# Shaping a minibinder against a Ruthenibacterium DUF6673 protein

The starting design is an 89-residue helical minibinder that lays its first helix along a mostly helical target, a DUF6673 domain-containing protein from Ruthenibacterium. All structures here are modelled, and every effect on binding is a computed judgment of the interface, not a measurement.

Target sequence: MATIKVLDTELELDLLDADELEKVDAALQAVEGDAQQDPALSQADNMRKQVGAVRKAFDTIFGEGTGLRVMGEKNHLGVALTAFAQLTDAVQTQRAEFERSISSIKAKYSPNRAQRRAAAKK

Starting binder: SIERAVRVLLILFKLLVRLLIFLIQNYDGNDEDAEIIEEAFEKIQETQEKIEKLAEEMPPPEREKIEKILREKLEEAEKAMREFRERRQ

Backbone model:
């Protein structure tokens, strides 16, 4: 199983497992509506709602209590955005590493492409 | 499947955009939040590019829906970023 790190917490996520991907997909769909900003709420209550939605996303994906472990009790937008961006990066990285691995096997005759691209960005 | 991977990334992308815009709206000038905002926008752009690549393998009706959502949300994020950067200047 692949280990990812969000803030200071290590979590297990393996989106190359089709059943796990399906489970995460369903969990994220259920949470998506909860993150909407409500114009009837105060700014502070909307902050609590947004941070709470991020906490719930972690709980739904990884299990109850995970959002608290990752983000703590504070309703800080910056912490929530950082945690969620790191989760997104981990998801992206898992898919990119798998695709890169498959492409590397297929592109056996062009081994230095990635190296040339990195050099060109200087 | 590819459709599920795209859907997962799209939900994450939409939530990232929503959080980014809300943090910008509540930005008080501190440098730590400014750095978080810039890094999150970079992640949003990377995620959008990944979704576009994966969506190329989907049926045209689904691909077009996804591309529309990406375009609309990225435009919202870009507008918010321009306002954020202008406030810092």
């Amino acid at each position: 199983m692949a280990t990812i790190k969000v803030l200071d917490t290590e979590l297990e996520l393996d989106l190359l497992d089709a059943d796990e991907l399906e489970k995460v997909d369903a969990a994220l769909q259920a949470v998506e509506g909860d993150a909407q900003q409500d114009p009837a709420l105060s700014q502070a209550d909307n902050m609590r709602k947004q941070v709470g939605a991020v906490r719930k996303a972690f709980d739904t994906i990884f299990g109850e209590g995970t959002g608290l472990r990752v983000m703590g009790e504070k309703n800080h937008l910056g912490v929530a955005l950082t945690a969620f961006a790191q989760l997104t990066d981990a998801v992206q990285t898992q898919r990119a590493e798998f695709e890169r691995s498959i492409s590397s096997i297929k592109a056996k005759y062009s081994p230095n492409r990635a190296q040339r691209r990195a050099a060109a960005k200087k | 499947s590819i459709e599920r991977a795209v859907r997962v990334l799209l939900i994450l992308f939409k939530l990232l955009v929503r959080l980014l815009i809300f943090l910008i709206q509540n930005y008080d000038g501190n440098d730590e939040d400014a750095e978080i905002i810039e890094e999150a926008f970079e992640k949003i752009q990377e995620t959008q590019e990944k979704i576009e690549k994966l969506a190329e393998e989907m049926p045209p009706p689904e691909r077009e829906k996804i591309e529309k959502i990406l375009r609309e949300k990225l435009e919202e994020a870009e507008k918010a970023m321009r306002e954020f950067r202008e406030r810092r200047q």

Binder helix 1 runs from the target's acidic E22 and D25, across a nonpolar stretch around L28, F84 and L81, to a glutamine-rich region around Q37, Q43 and Q50. Helix 2 lies alongside, meeting the target between G78 and E99.

Each candidate carries one or more replacements and is compared with the running best, initially the starting design. Replacements always refer to the binder.

## The flanks of the interface

Candidate 1: what does L9E do, where the leucine rests against target V91?

Result: It is strongly disfavored by the calculation, and no reliable pose emerges. A charge probably sits poorly in this nonpolar spot.

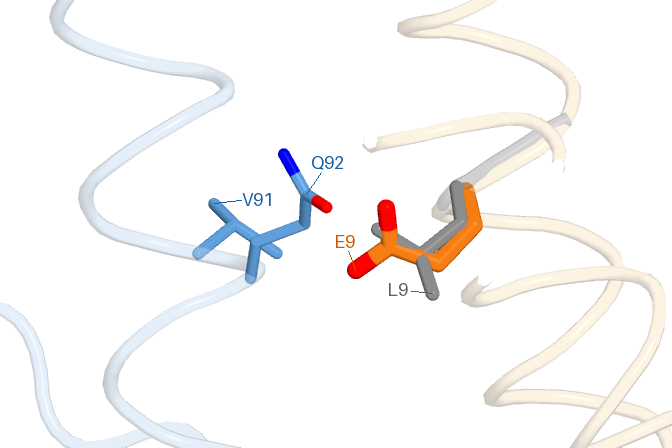
L9E overlaid on the earlier pose near target V91 and Q92, with the old side chain gray, the new one orange and target residues blue. In every panel, a dashed line is a polar contact in that particular model; the description keeps to bonds found in a majority of the models.

Candidate 2: what happens with K43N, at a lysine that forms a salt bridge with target D89?

Result: The replacement is predicted to be neutral, and K43 stays. Asparagine hydrogen-bonds to the backbone of target A85, which may offset the lost bridge.

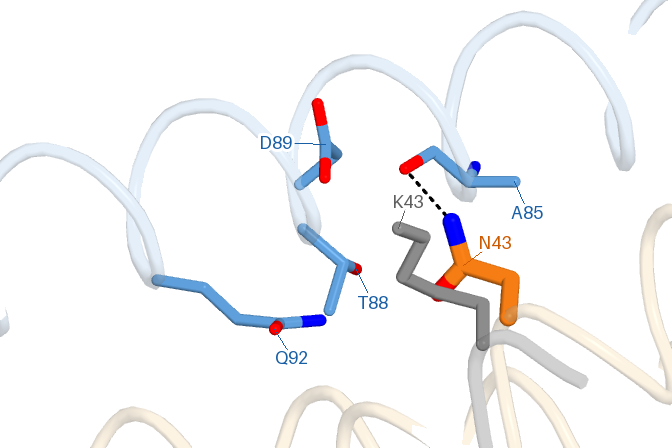
K43N with target A85, T88 and D89.

Candidate 3: how does R18L fare, where arginine hydrogen-bonds to the backbone of target E32 and touches A35 and Q36?

Result: Computed binding goes up, and this becomes the running best. Leucine keeps only Q36, but binder L19 now reaches target Q50 and binder Q25 hydrogen-bonds to Q37. Removing the long, charged side chain may let the helix settle closer.

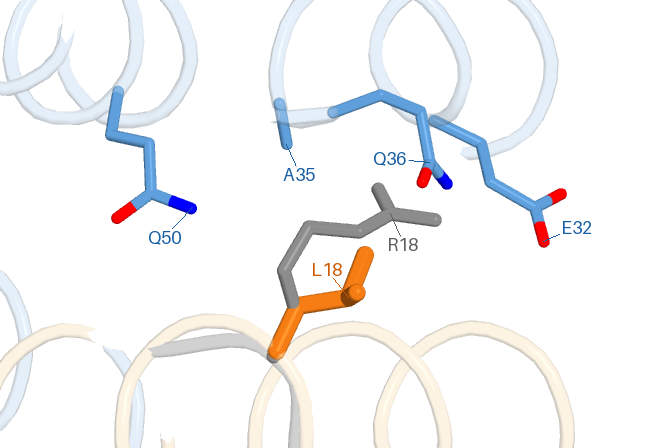
R18L with target E32, A35, Q36 and Q50.

Candidate 4: what follows from K50I, where lysine lies against target R95 and pairs with E99?

Result: The candidate ranks far lower. Isoleucine touches Q92 instead, and binder R4 loses target E22 and D25. The lysine's reach and charge probably help hold this end in place.

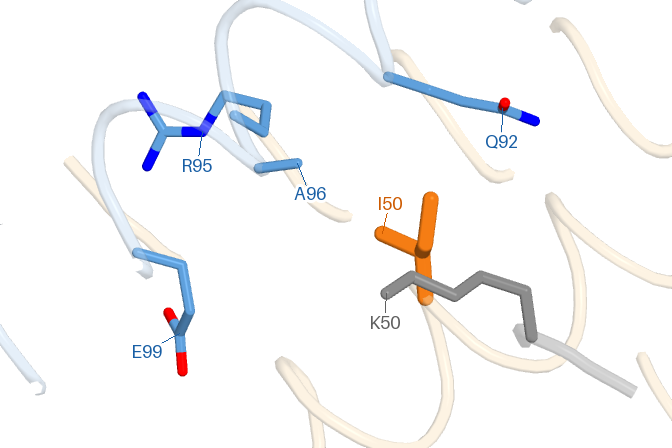
K50I with target Q92, R95 and E99.

## The end of helix 1 and the start of helix 2

Candidate 5: what is the effect of D33N, at an aspartate that only grazes target H76 and G78?

Result: It is predicted to be severely damaging, leaving no dependable pose. Such faint contacts do not explain the loss.

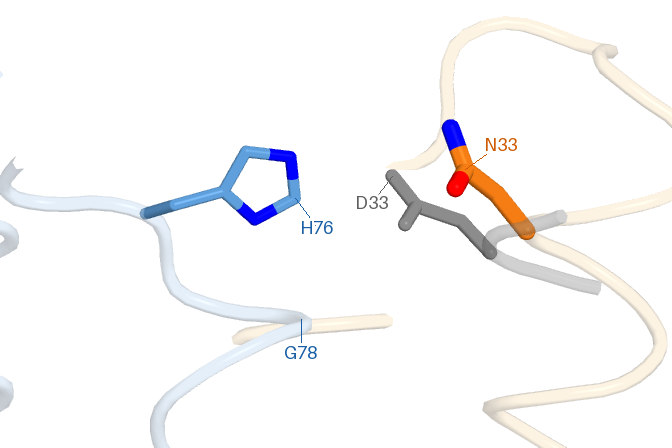
D33N overlaid on the earlier pose, with target H76 and G78.

Candidate 6: how about N26P, where asparagine hydrogen-bonds to target Q43 and touches M47 and L77?

Result: Computed binding falls sharply. The binder adopts a different pose, with no lasting target contact from the proline. Proline cannot donate a hydrogen bond and may also distort the helix end.

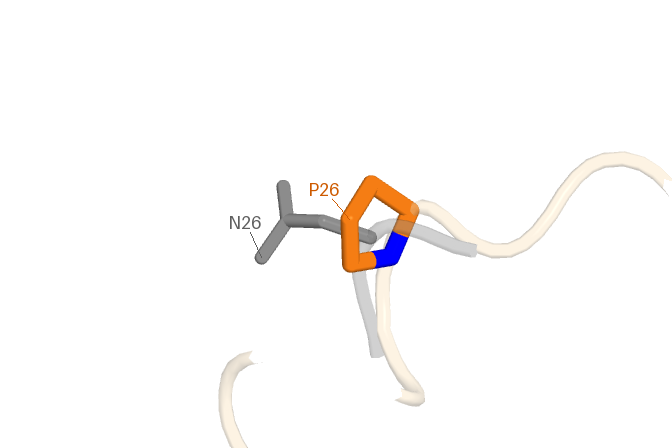
N26P with the old binder overlaid on the new pose, and no target residue near enough to draw.

## Helix 1 along target D25 to Q50

Candidate 7: what does I11V do, where isoleucine lies against target L28 and Q29?

Result: It ranks much lower. Valine keeps Q29 but loses L28, and binder R4, L15 and L18 also shed contacts. Losing L28 may loosen the helix, though the penalty is surprising for so small a change.

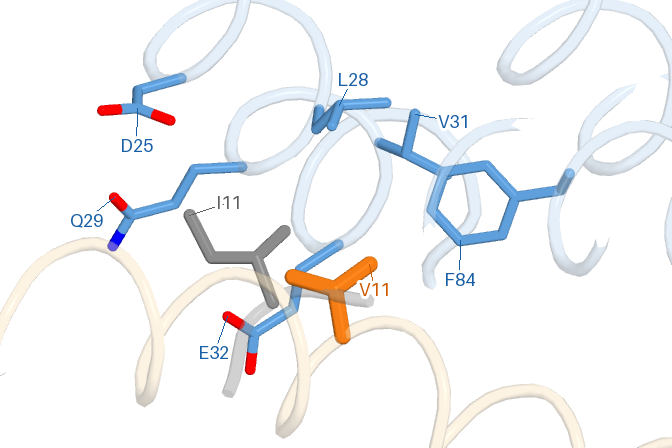
I11V with target L28, Q29 and E32.

Candidate 8: what happens with L18A, at a leucine that touches target Q36?

Result: The replacement is predicted to be tolerated, with no gain, so L18 stays. Alanine only skims A35 and Q50, while binder I11 regains target E32. The earlier gain here probably owes more to removing arginine than to adding leucine.

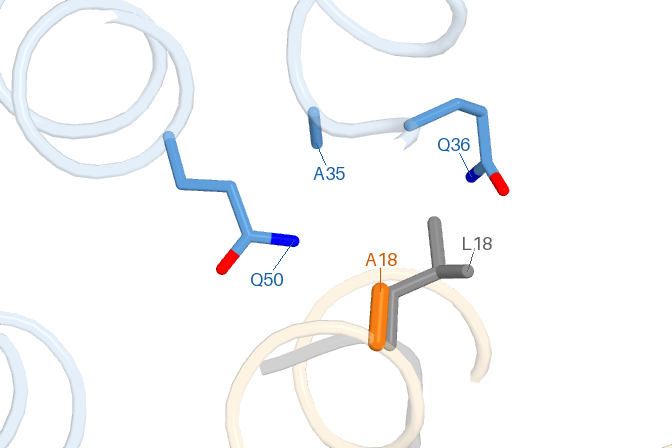
L18A with target A35, Q36 and Q50.

Candidate 9: how does R7G fare, where arginine forms a salt bridge with target D25?

Result: The calculation heavily disfavors it. Glycine makes no sustained contact, and binder R4 lets go of target L21, E22 and D25. The missing bridge and glycine's flexibility could both unsettle the start of the helix.

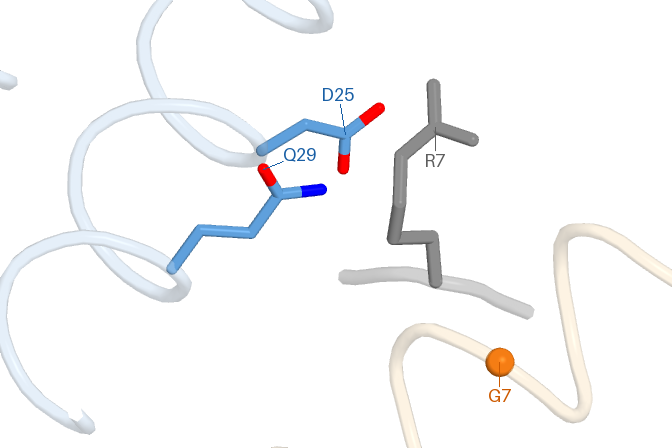
R7G with target D25 and Q29.

Candidate 10: what do R4L, L15I and F22N do together? Beforehand, R4 touches target L21, E22 and D25; L15 touches E32 and F84; and F22 spreads over Q37, N46, M47, Q50 and L77.

Result: The combination is predicted to be beneficial and becomes the running best. L4 keeps L21 and D25, and I15 adds V31. N22 gives up N46 and M47 but hydrogen-bonds to Q50, a plausible match of amide to amide. No single replacement can take the credit.

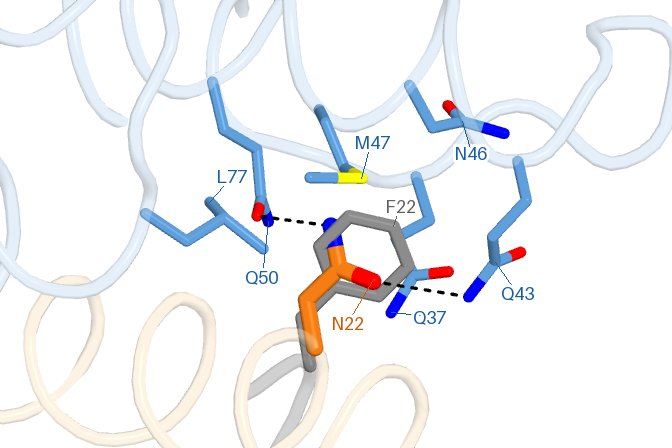
F22N with target Q37, N46, M47, Q50 and L77.

Candidate 11: what about L4Y, where leucine sits against target L21 and D25?

Result: Computed binding goes down. Tyrosine retains only L21, so its rigid ring may fit this edge less well.

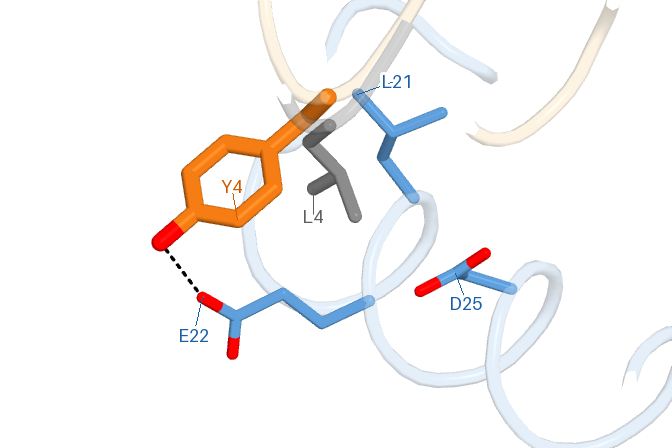
L4Y with target L21, E22 and D25.

## The face around target L81 and F84

Candidate 12: what follows from L19E, where leucine nestles among target Q50, V54, L81 and F84?

Result: It is predicted to be highly deleterious. Glutamate makes only glancing contacts, and binder N22 loses target Q37. This largely nonpolar pocket probably cannot compensate for burying a charge.

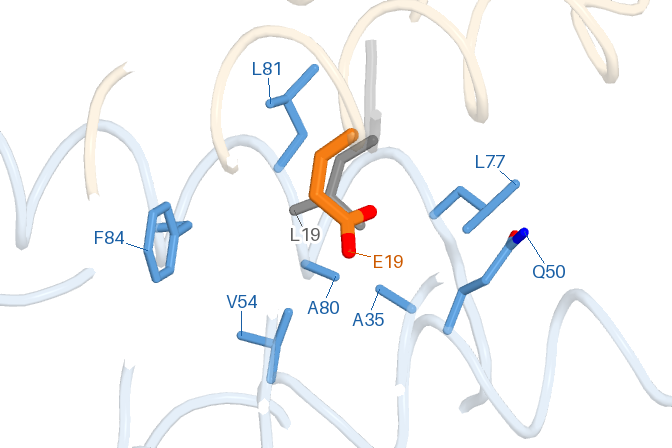
L19E with target Q50, V54, L81 and F84.

Candidate 13: how do I15L, L16F and K43Y fare together? I15 meets target V31, E32 and F84; L16 meets F84, A85 and T88; and K43 pairs with D89.

Result: The set ranks far lower and yields no trustworthy pose. Two new rings might crowd the surface near A85, but the cause is not isolated. Leucine at 15 was compatible with the pose of earlier designs.

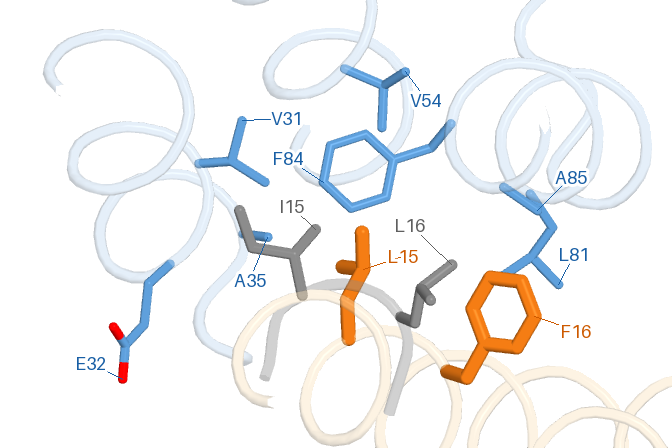
I15L and L16F with target V31, E32, F84 and A85.

Candidate 14: what does L12D do, where leucine contacts target L28, F84, T88 and V91?

Result: The calculation disfavors it. Aspartate holds only T88, probably being too short and too polar to span the hydrophobic residues.

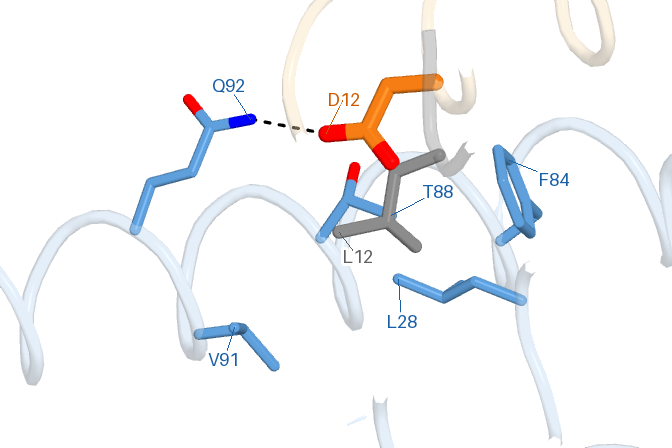
L12D with target L28, F84, T88 and V91.

Candidate 15: what comes of combining L4H, L20Q and I36V? L4 touches target L21 and D25, L20 brushes L81, and I36 lies against G78 and L81.

Result: The candidate ranks lower. H4 keeps L21 and hydrogen-bonds to D25, Q20 stays marginal, and V36 loses G78. Thinner packing at 36 may contribute, though the effects cannot be separated.

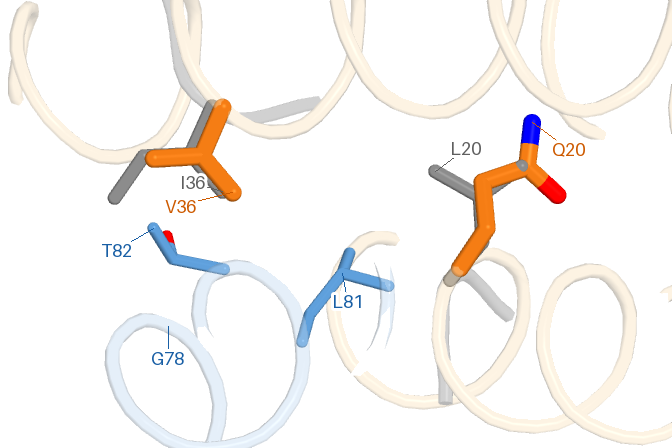
I36V and L20Q with target G78, L81 and T82.

Candidate 16: how does L19F fare in the leucine's pocket of target Q50, V54, L81 and F84?

Result: Computed binding is about unchanged, and L19 stays. The ring adds A35, L77 and A80 but loses F84, and the pose shifts. Binder L4 loses target L21, L12 loses L28, and the R7 bridge to D25 breaks. Local gains seem to be cancelled farther along the helix.

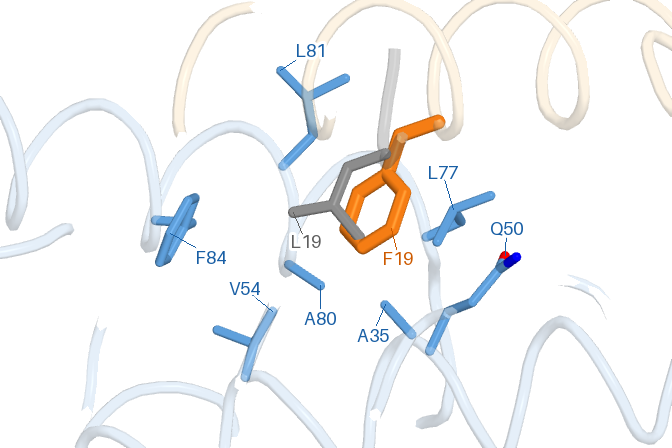
L19F with target A35, V54, L77, A80, L81 and F84.

## The polar rim

Candidate 17: what do R7V, Q25M and D33Q do together? R7 pairs with target D25, binder Q25 hydrogen-bonds to target Q37, and D33 lies at the fringe of H76 and G78.

Result: The combination is predicted to be damaging. V7 scarcely reaches D25, and Q33 has no stable contact. M25 rests on Q37 and makes a backbone hydrogen bond to Q43, while binder I36 loses target L81. The lost salt bridge is one plausible cause among several.

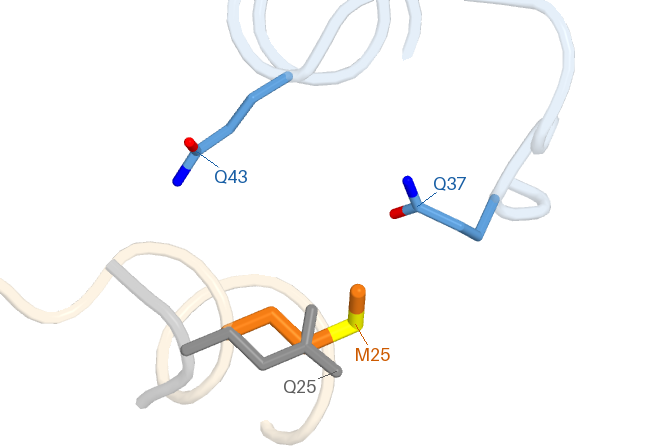
Q25M with target Q37 and Q43.

Candidate 18: what happens with R7D, L18F and N22H? R7 bridges to target D25, L18 touches A35 and Q36, and N22 touches Q37 and L77 while hydrogen-bonding to Q50.

Result: Computed binding drops steeply. D7 has no persistent contact, and F18 keeps the leucine's partners. H22 hydrogen-bonds to Q37 instead of Q50, and binder Q25 loses its own bond to Q37. Repulsion between D7 and target D25 is a reasonable suspect, but is not tested alone.

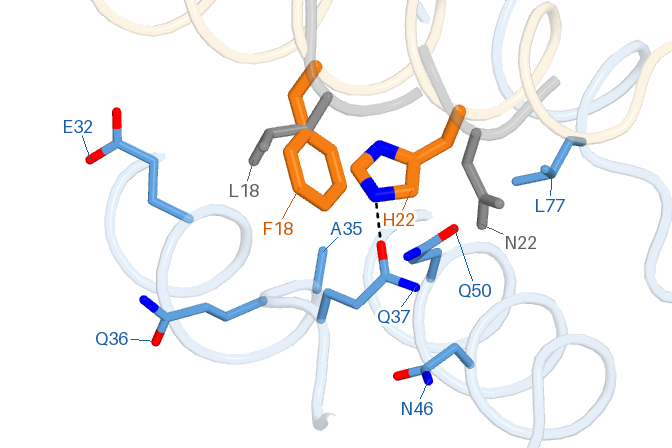
N22H and L18F with target A35, Q36, Q37 and Q50.

Candidate 19: what is the effect of I11T, where isoleucine touches target L28 and Q29?

Result: It is predicted to be advantageous and becomes the running best. Threonine keeps L28 and trades Q29 for E32. Similarly sized valine fared much worse, so the hydroxyl may suit this partly polar rim. However, valine was tried in an earlier background, and no hydrogen bond from threonine is seen.

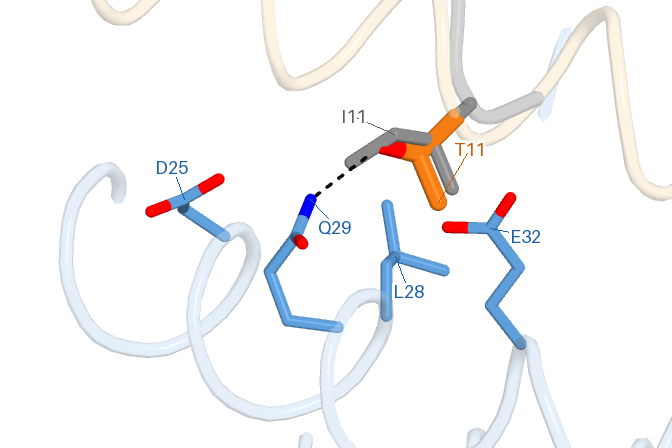
I11T with target L28, Q29 and E32.

## What this target wants

The best design overall is candidate 19, carrying R4L, I11T, L15I, R18L and F22N. It ranks far higher than the start, and its interface is predicted with confidence.

Final binder: SIELAVRVLLTLFKILVLLLINLIQNYDGNDEDAEIIEEAFEKIQETQEKIEKLAEEMPPPEREKIEKILREKLEEAEKAMREFRERRQ

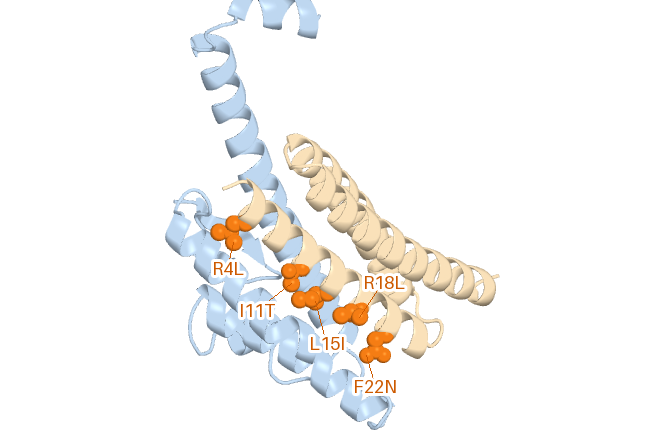
The final complex, with the target pale blue, the binder pale orange and side chains that differ from the start as orange spheres.

The predictions favor a nonpolar center on helix 1. Binder L12, I15, L16, L19 and L23, supported by I36 and A40 on helix 2, cover the target's L28, V54, L77, L81, F84 and V91. Acidic replacements at 9, 12 and 19 are disfavored, and a larger ring at 19 brings no net gain.

Around that center, the calculations favor keeping the binder's R7 opposite target D25 and K50 opposite E99, whereas the K43 salt bridge appears dispensable. At the glutamine-rich end, the best design uses the amides of N22, Q25 and N26 to hydrogen-bond to target Q50, Q37 and Q43, respectively.

On the rim, the predictions prefer threonine at 11, leucine or alanine over arginine at 18, and leucine over tyrosine at 4. They argue against glycine at 7, valine at 11, proline at 26 and asparagine at 33, where aspartate seems to matter despite its slight contact with the target.